The target is the BRCT domain of DNA ligase from Nautilia profundicola.

Target sequence: VQKTPFTGKTVVLTGTMSKPRSEIKKMLEDMGAKVSSSVSKKTDFVIYGEDAGSKYDKAKKLGVNLLSEDDMWKMLKEGK

Starting nanobody, numbered sequentially along the chain: EVQLVESGGGLVQAGGSLRLSCVASGITSLSGLLAWYRQPPGNERDWVATIIGGFLSYADSVKGRFTVSRDNAKNTLYLQMNSLEPEDTATYYCWDHDNKIWGQGTLVTVSS

Computed backbone of the complex, before any changes:
């Protein structure tokens, strides 16, 4: 598995993104991320698009790192 | 202005192979986030493969049969398609995410 900033990380996707979330989920899983349907203290990142809902709020309450979709793409292109 | 031009499509028998090319023209080079999509006749455009930085990702339907790559010196994105099946028949498009540009498409027809 090729190493990326999300390899080995637990990630939750929320909100409306520029691509279908299934496409983004598949990409993240291919790089060795675990894409979960719910936010917990074990979640490393919540990646949000437009109109993010309760999962965004839960991430804020739990202190989980929030990344916008654009932040995610930038991190992947730069490798950090 | 940047344009993307696909080539390499055509008619091939099932089990065969084709290599598609997508060449950027103009001053700017291909970005770090590139993808192939395909549109089967009468259907929606489907994701095929993505190359982002050095990372490669594929739709389940093509994994193991298709390989995406790029040649930065030639400013070209490639899609090597092996073990083609009739279900792979579609117009194939390249997409440059950062420049927000689609190619014009190249038709691949796989006959049984």

All structures and changes in binding described here are computed, not measured.

What do the binder's CDR2 mutations T50K and F55Y do to its interaction with the target?

Result: They are predicted to loosen it. In the starting design, our first incumbent, T50 grazes target E23, while F55 packs against target Q2, T4, D30 and M31. The variant has no reliable pose, so neither mutation can be singled out.

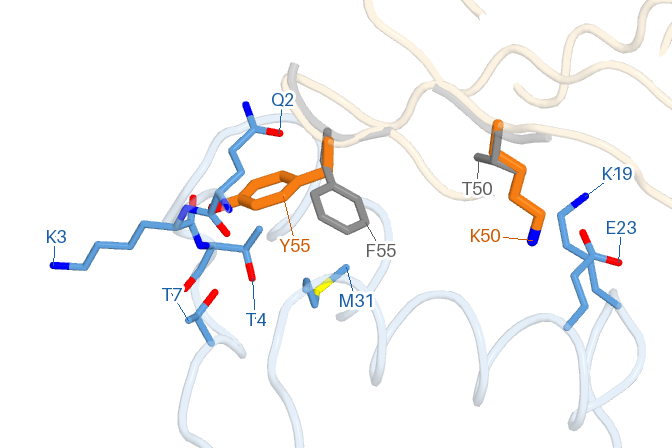
F55Y and T50K laid onto the earlier pose near target Q2, T4, E23 and M31, with old side chains gray, new ones orange and target residues blue. Dashes in these pictures mark polar contacts in a single prediction; the discussion ignores those that don't recur across predictions.

Would the binder bind better or worse after L56I and S57A in CDR2?

Result: Worse, the prediction says. L56 only brushes target Q2, but S57 lies against target M27 and hydrogen-bonds to D30. Alanine cannot make that side-chain bond, though without a dependable pose the cause stays open.

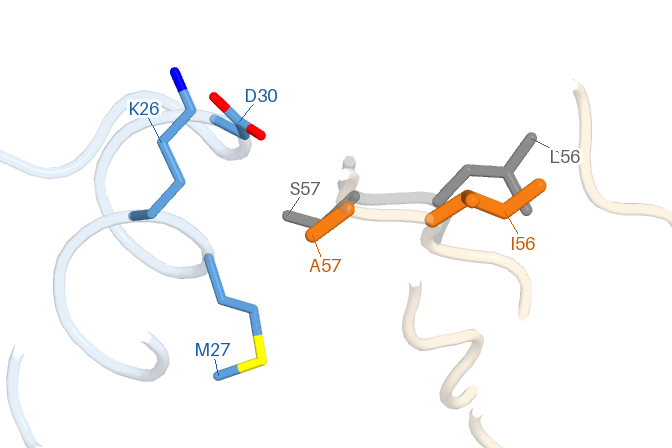
S57A and L56I with target K26, M27 and D30.

Should the CDR2 variant T50S, G54P be considered a downgrade from the incumbent?

Result: Yes, a predicted downgrade, with no settled pose. Serine trims a side chain that hardly reaches target E23. G54 hydrogen-bonds to target Q2 through its backbone, which proline might distort.

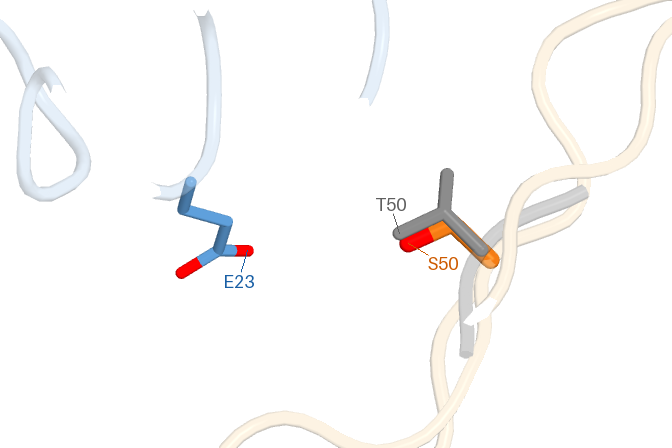
T50S with target E23.

How do G32Y in CDR1 and S57I in CDR2 affect the interaction?

Result: It loosens in the model, and the pose becomes uncertain. G32 skims target K77, and S57 bonds to target D30. Both replacements are bulkier, so crowding is possible.

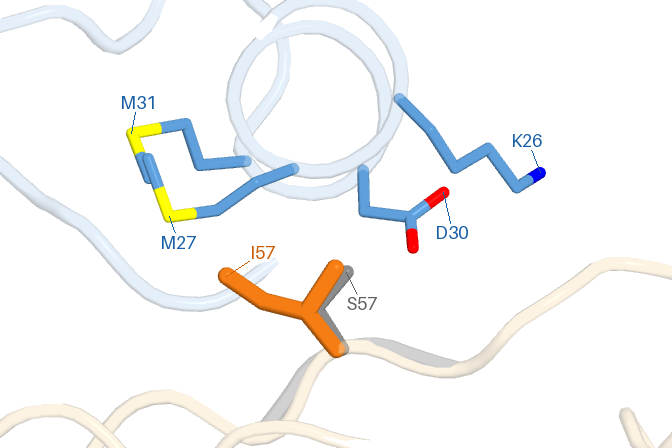
S57I laid onto the earlier pose by target K26, M27, D30 and M31.

Is binding better or worse with L33M in CDR1, G53K and F55L in CDR2, and H97V in CDR3?

Result: Worse, as computed. Beforehand, L33 rests on target W73, G53 has no lasting contact, F55 covers the patch around target M31, and H97 grazes target S18, K19 and W73. No convincing pose remains to separate their effects.

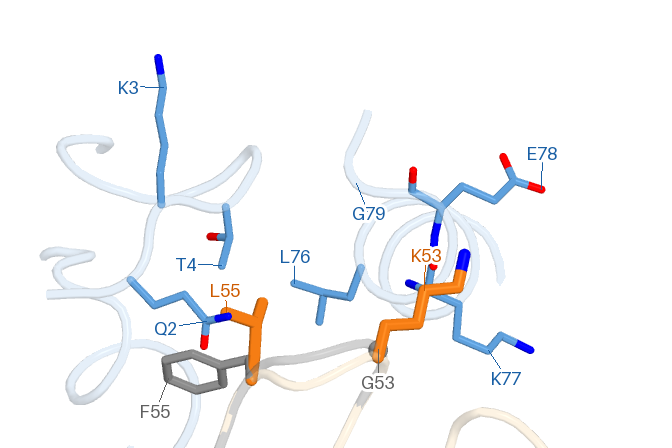
F55L and G53K laid onto the earlier pose near target Q2, T4, L76 and K77.

Is the CDR2 variant F55M, S57I a step down?

Result: Yes, it is predicted to be. It gives up a ring and a hydroxyl that both meet target D30. More flexible or greasier replacements may suit that acidic spot poorly, but the model cannot place the binder with confidence.

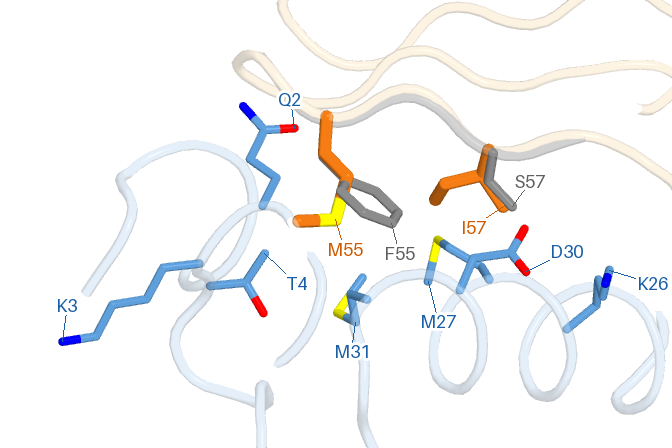
F55M and S57I laid onto the earlier pose near target Q2, T4, M27, D30 and M31.

What happens to the interaction with I52L and F55T in CDR2?

Result: It is expected to loosen. I52 sits against target W73, L76 and K77, and leucine moves its branch point. Threonine offers much less surface than F55, a plausible cost, though no firm pose confirms it.

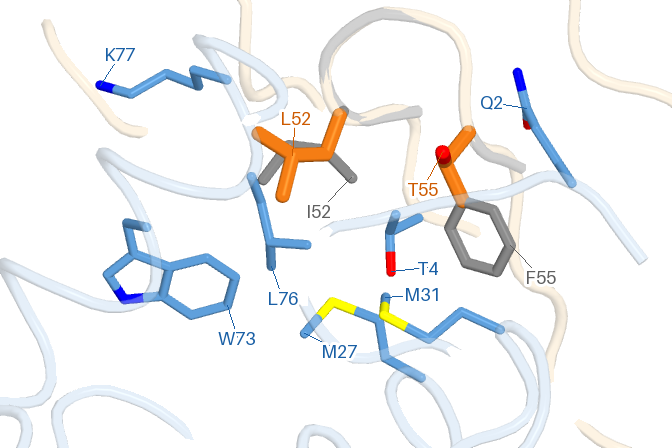
F55T and I52L laid onto the earlier pose near target Q2, M31, W73, L76 and K77.

With L33I in CDR1 and I52T in CDR2, would the binder hold its target more tightly or less?

Result: Less tightly, the model suggests, and the pose is unreliable. Both original residues lean on target W73, so reshaping them together may disturb that packing.

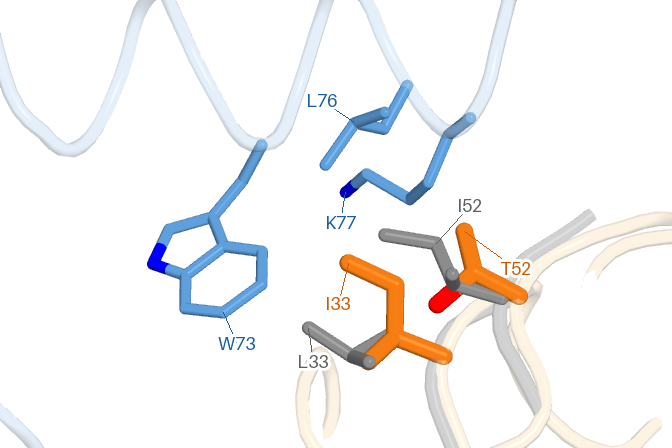
I52T and L33I laid onto the earlier pose by target W73, L76 and K77.

Does the variant with Y58S in CDR2 and H97V in CDR3 count as a downgrade?

Result: Yes, a computed downgrade, lacking a trustworthy pose. Y58 bonds to target D30 through its backbone, which serine retains, and H97 touches the target only lightly. These contacts do not explain the drop.

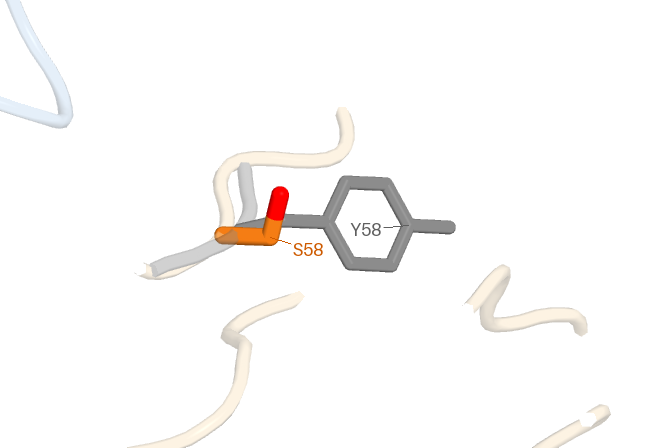
Y58S, with no target residue near enough to draw.

What do T28D in CDR1 and F55L in CDR2 do to the interaction?

Result: They loosen it in the prediction, leaving the pose in doubt. T28 has no stable target contact, so suspicion falls on losing the ring of F55, although the added charge is not tested separately.

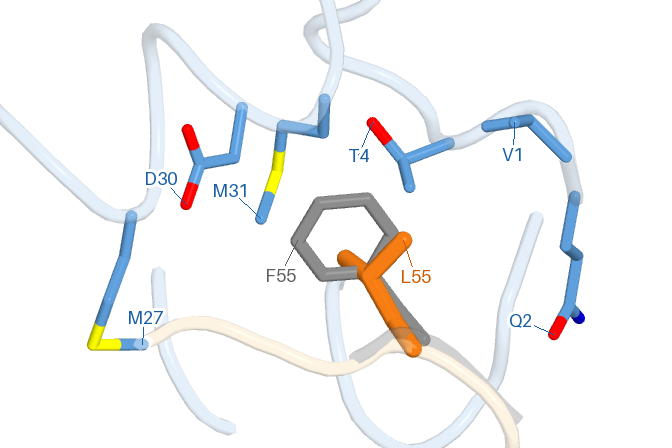
F55L with target Q2, T4, M27, D30 and M31.

Would the binder fare better or worse with L33I in CDR1 and G54A in CDR2?

Result: Better, by prediction, and this variant becomes the incumbent. I33 keeps target W73 and adds K77, whose long hydrocarbon stem can suit a nonpolar neighbor. A54 merely brushes target Q2, without the former backbone bond. Elsewhere, binder Y37 gains packing on target K19, while binder I52 leaves W73 and K77. L33I fared worse alongside I52T, so its company seems to matter.

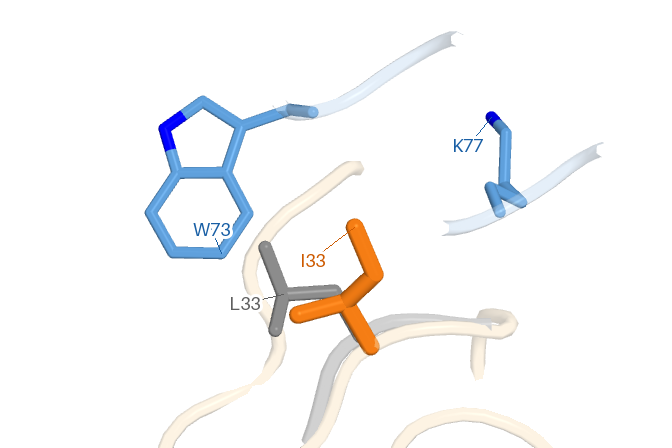
L33I with target W73 and K77.

Should G32A in CDR1 with Y58R in CDR2 be considered a downgrade?

Result: No, a predicted upgrade, and both mutations carry forward. The new methyl of A32 turns a glancing touch on target K77 into packing. R58, like the tyrosine in the incumbent, only skims target K26 and D30. Binder F55 loses target M27, and binder K63 loses its salt bridge to D30. The contacts point toward A32 as the source of the gain, without isolating it.

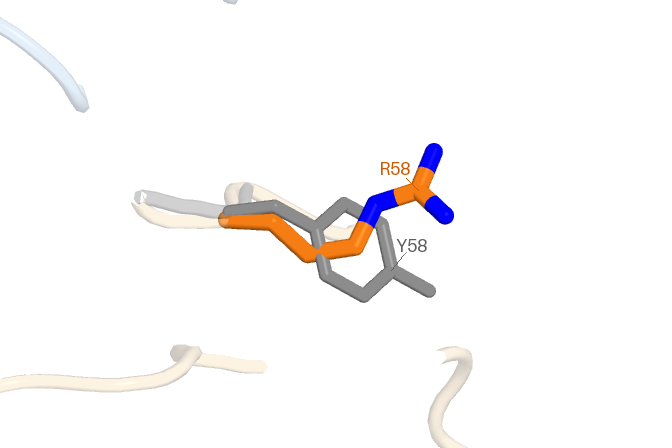
Y58R, with no target residue close enough to show.

How does the interaction respond to I33A in CDR1 and S57T in CDR2?

Result: It is predicted to loosen greatly, with no credible pose. Alanine probably falls short of target W73 and K77, which I33 covers. Threonine keeps the hydroxyl that S57 offers target D30, but adds a methyl that may crowd the site.

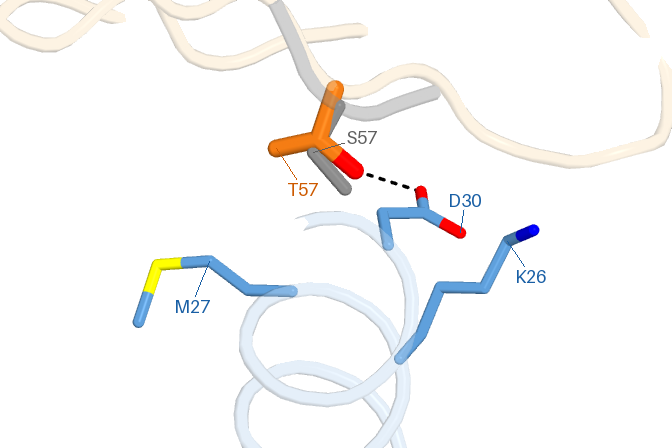
S57T with target K26, M27 and D30.

Is binding better or worse after A32G in CDR1 and H97L in CDR3?

Result: Far worse, as modelled. G32 loses the packing on target K77, while L97 rests on target W73 as the histidine did. This supports a role for a side chain at 32, though leucine may also be a poorer partner for the tryptophan ring.

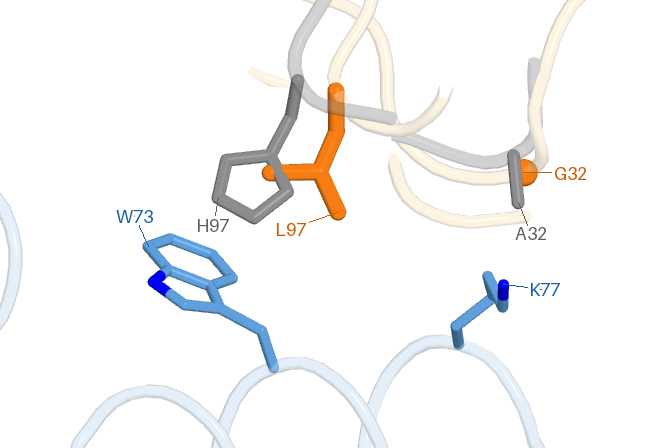
H97L and A32G with target W73 and K77.

Is the CDR2 variant I52L, F55L a step down from the incumbent?

Result: Yes, according to the prediction. L52 still meets target L76, and L55 still meets target D30 and M31. Binder W47 and T50 gain hydrogen bonds to target E23, and T50 packs on M27, while binder S57 stops packing on D30. The contacts give no clear reason for the decline.

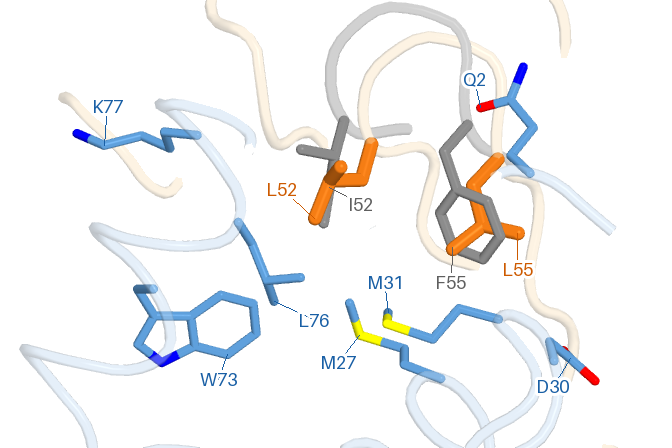
F55L and I52L with target D30, M31 and L76.

What do A32T in CDR1 and I52T, F55Y and S57A in CDR2 do to the interaction?

Result: They are predicted to tighten it, making this the incumbent. The pose shifts. T32 keeps target K77, and T52 keeps target L76 while adding a hydrogen bond to its backbone, something isoleucine's side chain cannot do. Y55 leaves target D30 and M31 for Q2, T4, P5, L76 and G79, a partly polar surface that may suit tyrosine. A57 gives up the bond to D30 and nestles against the nonpolar M27 and M31.

Binder W47 and T50 also gain target M27, and the backbone of binder L56 bonds to target Q2. Binder D60 loses its salt bridge to target K26, but binder K63 escapes that lysine's like charge. All the CDR2 mutations here appeared in earlier losing variants, so the benefit probably depends on the combination.

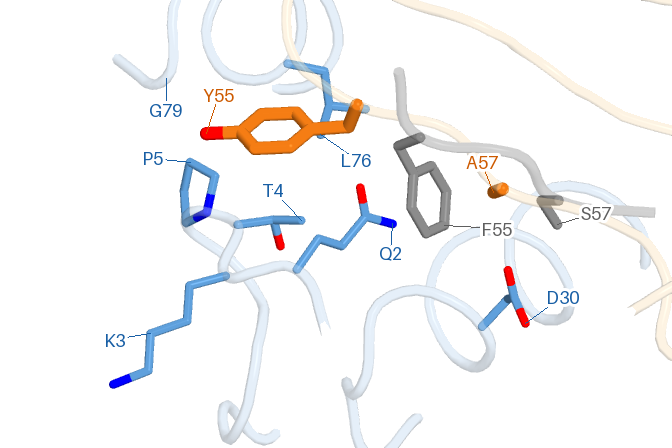
F55Y and S57A with target Q2, T4, P5, D30, L76 and G79.

Would the binder bind better or worse after G53D, A54G, Y55F and L56G in CDR2?

Result: Far worse in the prediction, with no secure pose. In the incumbent, G53 and A54 skim target L76, Y55 covers the patch around target P5, and L56 bonds to target Q2. The new glycines could slacken the loop, and the added charge or lost hydroxyl could also contribute.

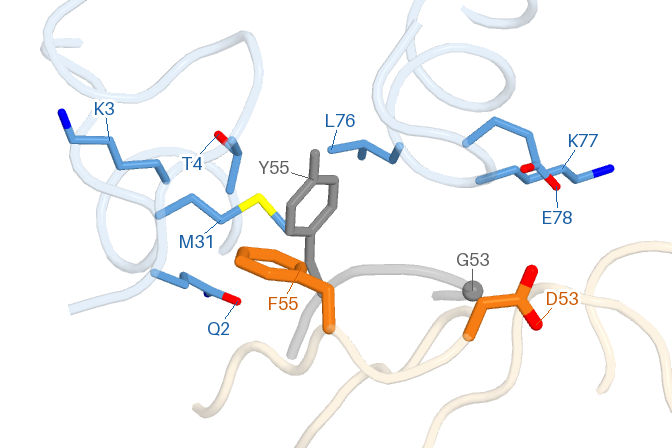
Y55F and G53D laid onto the earlier pose near target Q2, T4, L76 and K77.

The best design carries G32T, L33I, I52T, G54A, F55Y, S57A and Y58R. It has a confidently modelled interface and is predicted to bind far better than the start.

Final sequence: EVQLVESGGGLVQAGGSLRLSCVASGITSLSTILAWYRQPPGNERDWVATITGAYLARADSVKGRFTVSRDNAKNTLYLQMNSLEPEDTATYYCWDHDNKIWGQGTLVTVSS

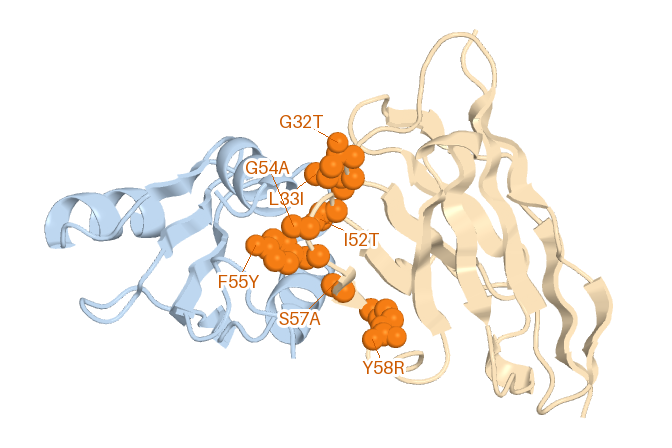
The final complex, with the target pale blue, the binder pale orange and side chains that differ from the start as orange spheres.

For this target, the predictions favor covering the helical residues W73, L76 and K77. That means a small side chain at binder position 32, isoleucine at 33, threonine at 52 to bond to the L76 backbone, and histidine at 97, with binder D98 forming a salt bridge to K77.

They also favor an aromatic ring at binder 55, in the final pose a tyrosine against target Q2, T4 and P5, together with a small residue at 57 against target M27 and M31. Binder W47 and T50 help cover M27, Y37 bonds to target E23, and W95 packs on target K19. Target D30 takes a backbone bond from binder R58 and a salt bridge from K63, despite the like charge of binder D60 nearby.

The changes to avoid, all seen only in combination, are nonaromatic residues at 55, branched ones at 57, glycine or tyrosine at 32, alanine at 33, and aliphatic replacements for H97. Several of the final mutations lose in other company, so the predictions favor them as a set.